The target was Si:ch211-161h7.8 from Percomorphaceae, possibly a single domain of it.

Target sequence: MELAYLPRACVGSLWVLLLPPTVQKHNSSIVTPSQLKSMLSSRNIQLFDVRNPDEYQEGHIPQAVNLPLDVVEESLKLPAEQFQQKFVVKAPGKDDANIVFHCKTGIRSAEALGIARQLGFHRARHLKGGYSAWVEQEGN

Starting nanobody (VHH), numbered sequentially along the chain: DVQLQASGGGSVQAGGSLRLSCVASQNVSSFYLVGWYRQVPGSQRERVALIAGSYIKYAGSVEGRFTISRDNAKNSIYLQMNNLKPEDSAVYYCRASDDGSYWGQGTQVTVSS

Computed backbone of the complex, before any changes:
């Protein structure tokens, strides 16, 4: 087991540098606020807010489901029916390209992304700059 | 549909104060982002103040002078404007957002020298 998961936002970025514009960015580990806005508008997103519940209740990105970092691993291991009962959304599939984790600034969500990828969610990504960057962009 | 009604504008001399109010047609706590913006004719609308959860931010030109707040019991968003300057003259708009964005009609603020 790798001690400091390579997917801490850096690994996926190298893949994007050489890709032509028409290639899907499924290898990238990062979603920008602009890309997230597009995914939210089309409702083609499984967005998980890994902040603690108090942070989520004070304000969260529309369509985000609270999946606190300390329960990410156990929750992603749940059978699909139990996941849906607990979180009231479909469980993410391991091949899904629209899984996005976020936190306040990106640190906790990079950790959550590492956990998810070790469990086989290889196309999961996280939000660059977290809730803070999102609010700055949407508030303009 | 969400409707926002802004009020409290008017004319005041420099150094004076005004309090803008914005009443929402539904529970204002359902919006994750609320704010005040202003526009001078011929210019782009600019952000004055924003609340998004515990995140509160002001334009540099108004920081220390203006205070944004929300009162969920009154379904209201406020902008307290102190030490007003002629350059604060503008039409002020309130905004509330969930999946979409909703804007109030403007209220005119005029600050004379």
């Amino acid at each position: 087991m790798e001690l400091a998961y390579l997917p801490r936002a850096c690994v996926g970025s190298l893949w994007v540098l050489l890709l032509p514009p028409t290639v899907q960015k499924h290898n990238s580990s990062i979603v920008t606020p602009s890309q997230l806005k597009s995914m939210l508008s089309s409702r083609n997103i499984q967005l998980f807010d890994v902040r603690n519940p108090d942070e989520y209740q004070e304000g969260h990105i529309p369509q985000a489901v609270n999946l606190p970092l300390d329960v990410v691993e156990e929750s992603l291991k749940l059978p699909a029916e139990q996941f849906q009962q607990k979180f009231v959304v479909k469980a993410p599939g391991k091949d899904d390209a629209n899984i996005v984790f976020h936190c306040k600034t990106g640190i906790r969500s990079a950790e959550a992304l590492g956990i998810a990828r070790q469990l086989g969610f290889h196309r999961a990504r996280h939000l660059k700059g977290g809730y803070s960057a999102w609010v700055e962009q949407e508030g303009n | 549909d969400v409707q926002l009604q802004a009020s409290g504008g008017g004319s005041v001399q420099a150094g004076g104060s005004l309090r803008l109010s914005c009443v929402a047609s539904q529970n204002v706590s359902s919006f994750y982002l609320v704010g005040w913006y202003r526009q001078v004719p011929g210019s782009q609308r600019e952000r004055v103040a924003l609340i998004a959860g515990s995140y509160i931010k002001y334009a540099g030109s108004v920081e220390g002078r203006f205070t944004i707040s929300r009162d969920n019991a009154k379904n209201s968003i406020y902008l307290q404007m102190n030490n007003l300057k002629p350059e604060d003259s503008a039409v002020y708009y309130c905004r509330a957002s969930d999946d979409g964005s909703y804007w109030g009609q403007g209220t005119q603020v005029t600050v004379s020298s």

Nothing was tested at the bench, so all structures and changes in binding here are computed predictions.

Round 1 made the mutation D99E in the binder's CDR3, where Asp99 lay against the target's Pro62. The modelled interaction got stronger, and this design became the baseline. Glu99 stayed on Pro62 and added a salt bridge to the target's Arg43. Its extra methylene probably brought the arginine within easier reach.

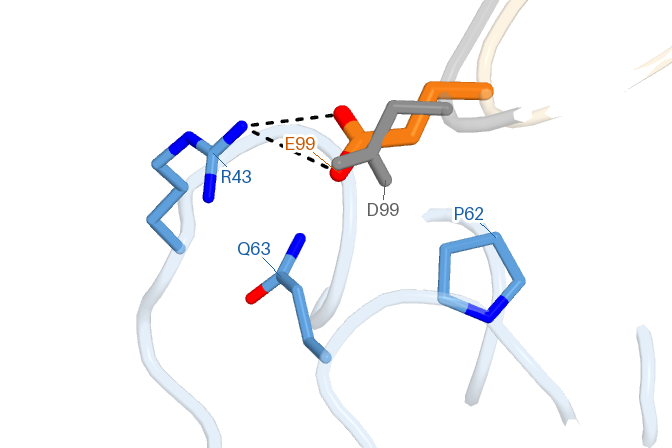
D99E beside the target's Arg43, Pro62 and Gln63, with the old side chain in gray, the new one in orange and target residues in blue. Each close-up shows one of several predicted models, with close polar atoms joined by dashes; some don't hold up in repeat predictions, and the text doesn't count them.

Round 2 tried Y32Q in CDR1. Tyr32 packed against the target's His60, Pro62 and Tyr131 and hydrogen-bonded to Trp134. Predicted affinity fell sharply, so tyrosine stayed. Gln32 still touched His60 and Pro62 and bonded to the His60 backbone, but it lost Tyr131 and Trp134, while the binder's Arg95 lost a bond to the target's Gly139 backbone. A flexible amide seemed a poor substitute for a flat ring on this largely aromatic patch.

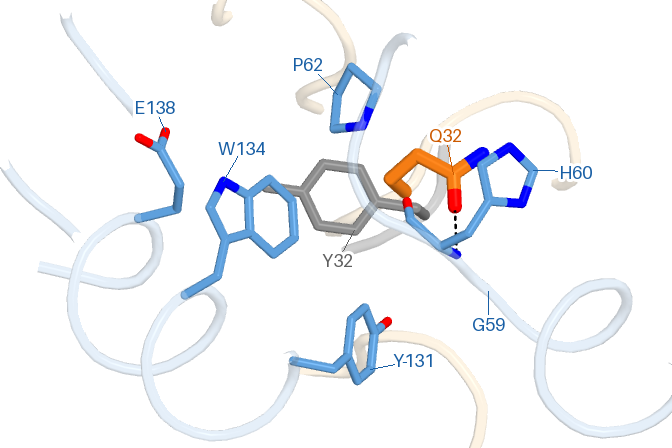
Y32Q with the target's His60, Pro62, Tyr131 and Trp134.

Round 3 combined L33M/K57R. Leu33 in CDR1 rested on the target's Glu138, and Lys57 in CDR2 formed a salt bridge with its Glu136. The pair ranked better and was carried forward. Met33 covered Gly139 as well as Glu138, and the binder's Arg95 gained a hydrogen bond to the target's Asn140 backbone, although Arg57 only grazed Glu136. The longer, unbranched methionine may have fitted the end of the target's helix more closely, but neither mutation was tested alone.

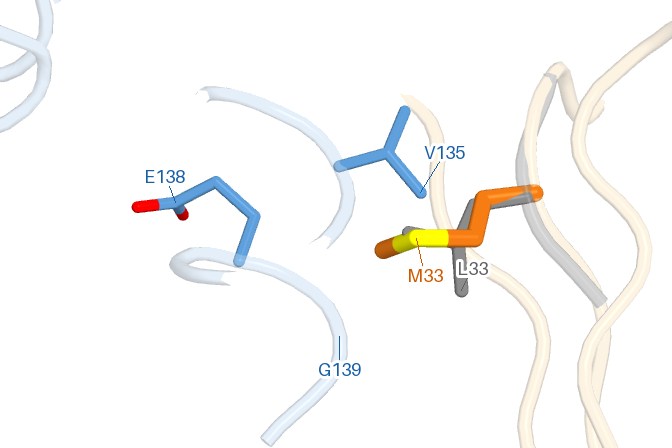
L33M next to the target's Val135, Glu138 and Gly139.

In round 4 the mutations were Y55L/D98T. Tyr55 in CDR2 lay across the target's Ser132, Val135 and Glu136 and hydrogen-bonded to Glu136, while Asp98 in CDR3 just brushed Pro62. This design was superior by the score and became the baseline. Leu55 packed on Tyr131, Ser132 and Val135, the binder's Arg57 now formed a salt bridge with Glu136, and Thr98 remained peripheral. A compact hydrophobic residue may have suited the helix face and left Glu136 free for the arginine, though removing the charge at 98 could also have contributed.

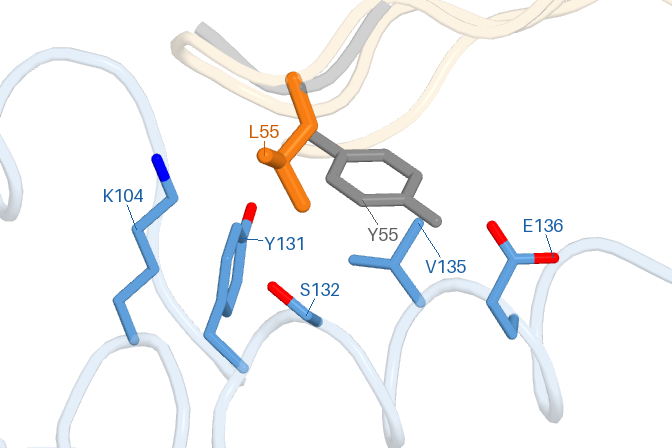
Y55L against the target's Tyr131, Ser132, Val135 and Glu136.

Round 5 introduced L55W, replacing the leucine that sat on the target's Tyr131, Ser132 and Val135. The modelled interaction got weaker, and leucine was kept. Trp55 touched Ser132, Val135 and Glu136, much as tyrosine had. The binder also lost the Arg57 salt bridge and the backbone hydrogen bond from Ala52 to Tyr131, suggesting that a large ring here got in its neighbours' way.

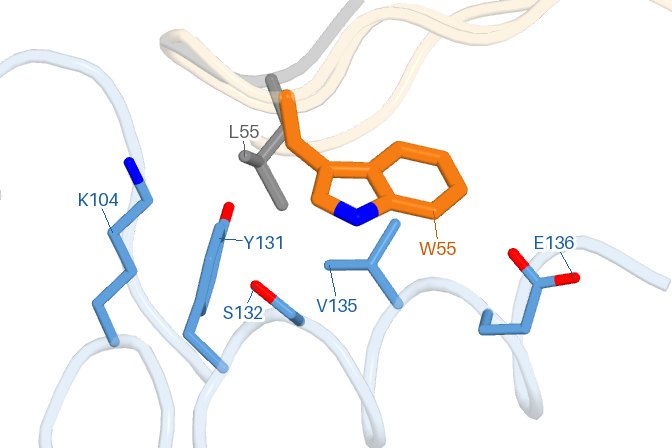
L55W with the target's Tyr131, Ser132, Val135 and Glu136.

Round 6 paired Y32W/R95K. Tyr32 covered the target's Gly59, His60, Pro62 and Tyr131 and bonded to Trp134, and Arg95 in CDR3 donated a hydrogen bond to the Glu138 backbone. The variant ranked worse and was dropped. Lys95 preserved that backbone bond, and the binder's Leu50 gained packing on Val135. Trp32 lay on Pro62, Tyr131, Trp134 and Glu138, but gave up Gly59, His60 and the hydrogen bond to Trp134. That shift was a plausible cause, although the lysine could have shared the blame.

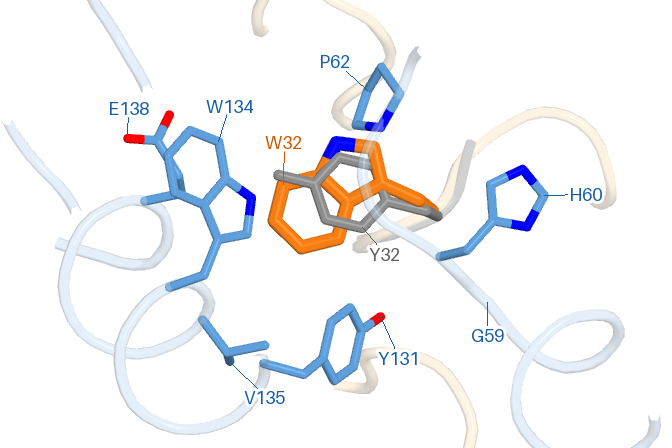
Y32W among the target's Gly59, His60, Pro62, Tyr131, Trp134 and Glu138.

Round 7 tested G53P in CDR2, where the glycine made only glancing contact with the target's Glu58, Gly59 and Tyr131. The result was far inferior by the score, so glycine remained. Pro53 did pack on those residues, and the binder's Met33 picked up Val135, but Ala52 lost its backbone bond to Tyr131 and Leu55 lost its packing there. Proline's rigid ring probably bent the loop out of the shape that held Tyr131.

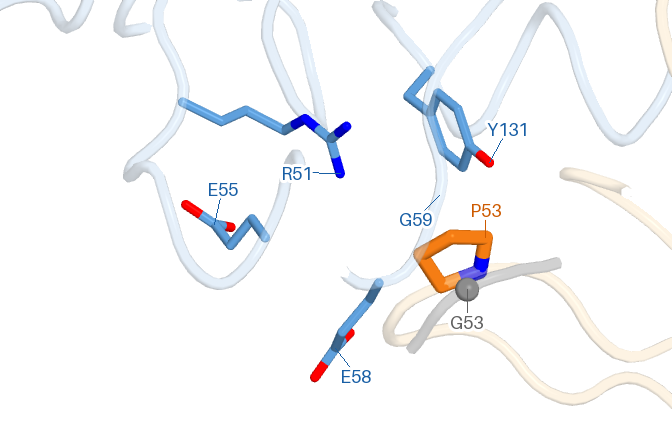
G53P facing the target's Glu58, Gly59 and Tyr131.

Round 8 made R57W/R95M, replacing the arginines that formed the salt bridge to the target's Glu136 and the hydrogen bond to its Glu138 backbone. Predicted affinity fell steeply, and the baseline stood. The variant could not be placed reliably on the target, so its contacts were unknown. Losing both positive charges opposite an acidic helix was a likely reason, but the two effects could not be separated.

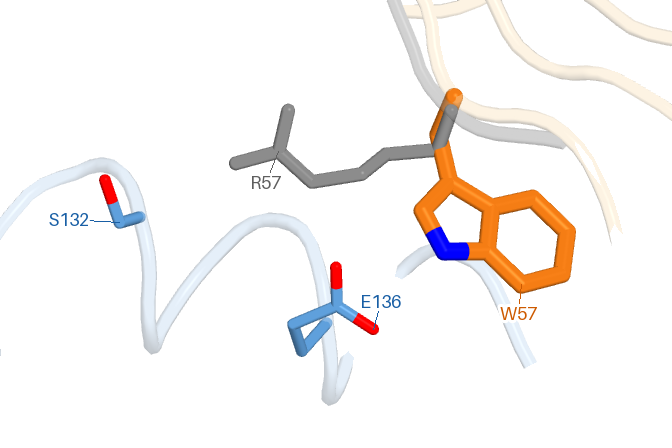
R57W laid onto the earlier design's pose, near the target's Ser132 and Glu136.

Round 9 restored two starting residues with M33L/E99D. Met33 lay on the target's Glu138 and Gly139, and Glu99 paired with Arg43 while touching Pro62. The modelled interaction weakened, so both reversions were discarded. Leu33 reached only Glu138 and Asp99 only Pro62. This agreed with the idea that longer side chains helped, without showing how much each position mattered.

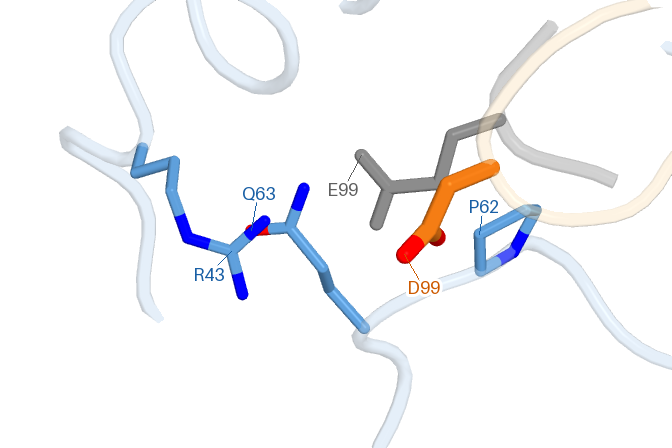
E99D beside the target's Arg43, Pro62 and Gln63.

For round 10 the mutations were S54R/E99T. The binder's Ser54 in CDR2 skimmed the target's Glu58, and Glu99 engaged Arg43 and Pro62. Predicted affinity was essentially unchanged, and the baseline was retained. Arg54 formed salt bridges with the target's Asp54 and Glu58 and packed on its Glu55 and Glu58, whereas Thr99 lost Arg43 and hardly met Pro62. A gain at the acidic patch may have offset a loss at Arg43, though both mutations might simply have had little effect.

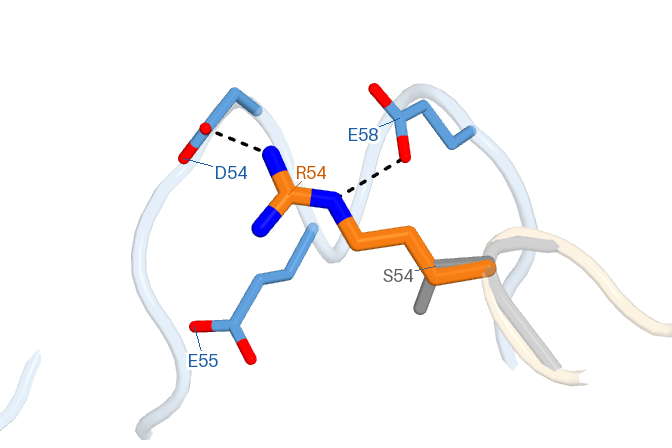
S54R by the target's Asp54, Glu55 and Glu58.

Round 11 tried Y32L, removing the ring that spanned the target's Gly59, His60, Pro62 and Tyr131 and the hydrogen bond to Trp134. It ranked far worse and was set aside. Leu32 held only Pro62, and the neighbouring Met33 slipped off the target's Gly139. Hydrophobicity alone appeared insufficient, since glutamine, tryptophan and leucine had each failed to reproduce tyrosine's combination of broad packing and hydrogen bonding to Trp134.

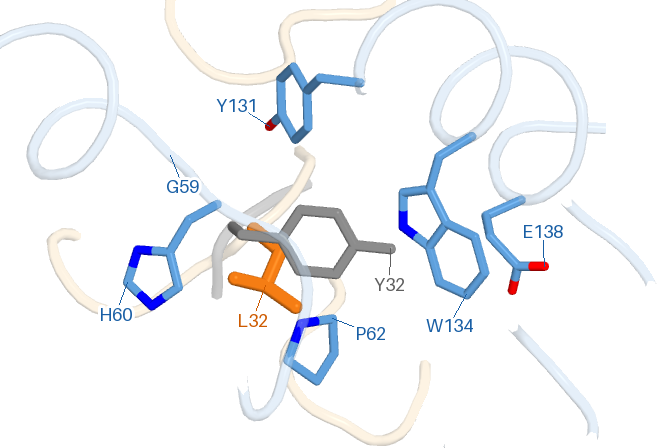
Y32L with the target's Gly59, His60, Pro62, Tyr131 and Trp134.

Round 12 introduced M33N, changing the residue that rested on the target's Glu138 and Gly139. The modelled interaction became much weaker, and methionine stayed. No dependable binding geometry emerged from which to read new contacts. Leucine and methionine had both packed at this site, so asparagine was probably too polar to take their place.

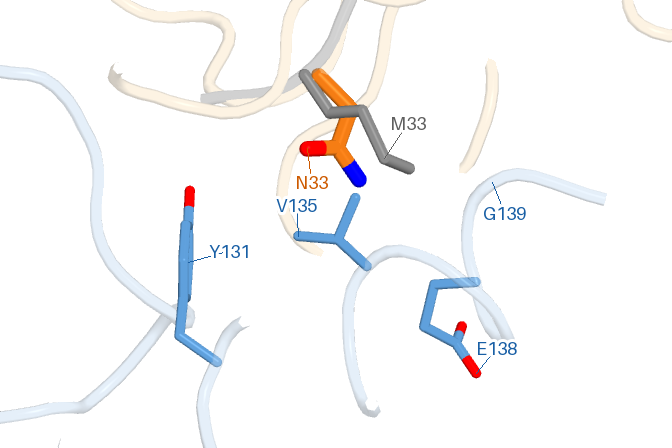
M33N laid onto the earlier design's pose, near the target's Val135, Glu138 and Gly139.

Round 13 altered CDR2 with A52I/L55T. Ala52 packed on the target's Tyr131 and Val135 and bonded to Tyr131 through its backbone, while Leu55 covered Tyr131, Ser132 and Val135. By the score the variant was greatly inferior, and it was not kept. Its position on the target was uncertain. Isoleucine may have crowded a space suited to a methyl group, or threonine may have offered too little hydrophobic surface, or both.

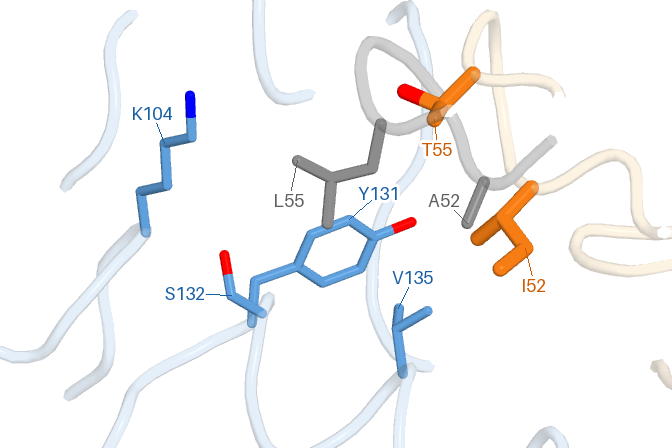
A52I/L55T with the target's Tyr131, Ser132 and Val135.

Round 14 made T98D/E99D in CDR3. Thr98 lay at the edge of the target's Pro62, and Glu99 touched Pro62 and paired with Arg43. Predicted affinity fell, leaving the baseline in place. Asp98 was just as peripheral as threonine, yet Asp99 kept both of glutamate's partners and added a hydrogen bond to Gln63, and the binder's Tyr32 gained packing on Trp134. The contacts did not explain the decline. They did show that aspartate could reach Arg43, so that salt bridge alone was unlikely to account for any advantage of glutamate.

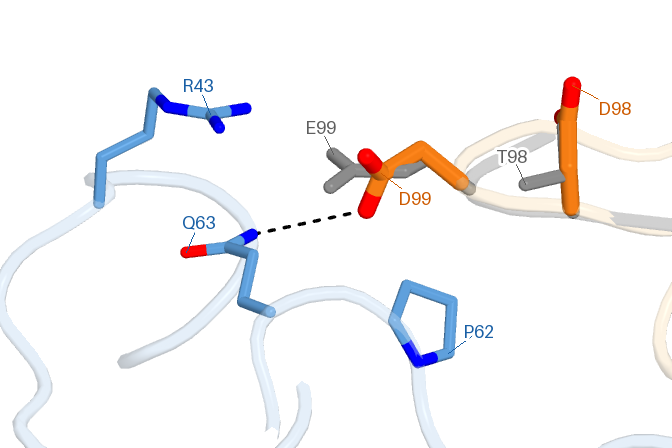
T98D/E99D near the target's Arg43, Pro62 and Gln63.

Round 15 tested R57K/R95N. Arg57 paired with the target's Glu136, and Arg95 bonded to its Glu138 backbone. The design ranked much worse, so both arginines were retained. Lys57 maintained the salt bridge, but Asn95 found no lasting partner on the target. This pointed toward position 95, where arginine and lysine had both reached the backbone and the short, neutral asparagine had not, although a cost from Lys57 could not be excluded.

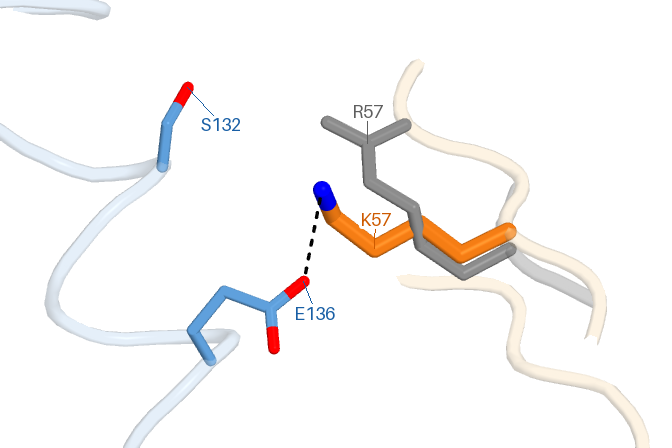
R57K beside the target's Ser132 and Glu136.

Round 16 made L50I in CDR2, where Leu50 only lightly met the target's Val135 and Gly139. The modelled interaction stayed about as strong, and leucine was kept. Ile50 sat just as loosely, and added packing of the binder's Tyr32 on Trp134 brought no clear benefit. The position seemed marginal enough to accept either isomer.

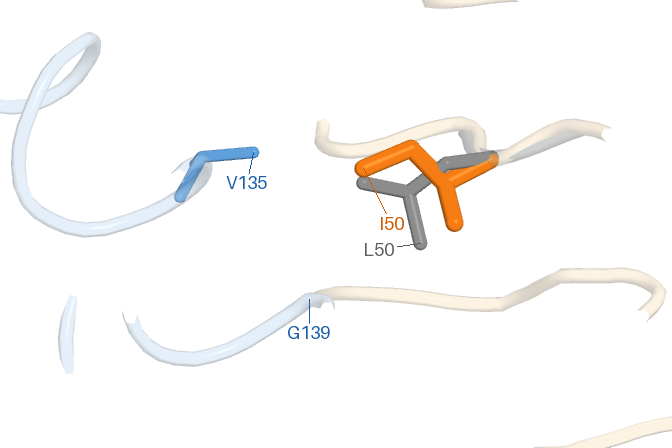
L50I next to the target's Val135 and Gly139.

The best design overall was the one from round 4, carrying L33M/Y55L/K57R/D98T/D99E. It ranked far better than the starting nanobody, and its interface was predicted with confidence.

Best design: DVQLQASGGGSVQAGGSLRLSCVASQNVSSFYMVGWYRQVPGSQRERVALIAGSLIRYAGSVEGRFTISRDNAKNSIYLQMNNLKPEDSAVYYCRASTEGSYWGQGTQVTVSS

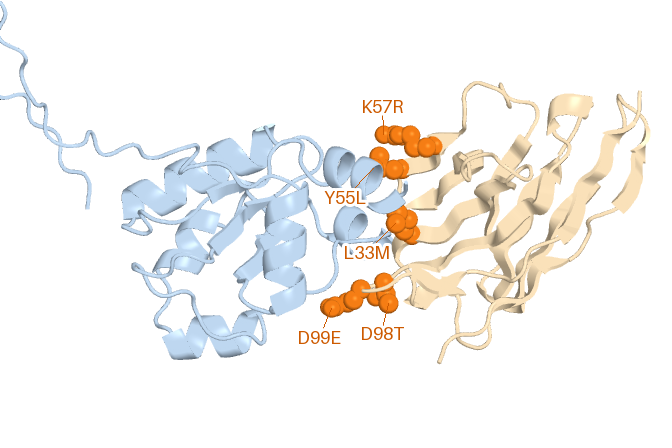
The whole final complex, with the target in pale blue, the binder in pale orange and the side chains that differ from the start as orange spheres.

The predictions favored a binder that covered the target's helix from Tyr131 to Gly139 and the adjacent stretch from Gly59 to Pro62. Tyrosine at binder position 32 linked these surfaces and bonded to Trp134. Methionine at 33 supplied flexible hydrophobic packing at the helix end. In CDR2, small Ala52, flexible Gly53 and medium-sized Leu55 fitted around Tyr131 and Val135.

Around that core, the favored designs had long positive side chains at 57, for Glu136, and at 95, for the Glu138 backbone, with arginine at both in the best one. Glutamate at 99 faced Arg43 and Pro62. The binder's framework residues Tyr37 and Arg47 bonded to the Gly139 backbone and Glu136 respectively, but were never varied. Position 50 tolerated isoleucine, and arginine at 54 remained an open possibility.

The predictions argued against replacing Tyr32, putting asparagine at 33 or proline at 53, and placing a large ring at 55. Less certainly, because these came with other mutations, they disfavored bulk at 52, a neutral residue at 95 and aspartates at 98 and 99. New contacts were a poor guide on their own, especially when they came at the expense of the hold on Tyr131 or Trp134.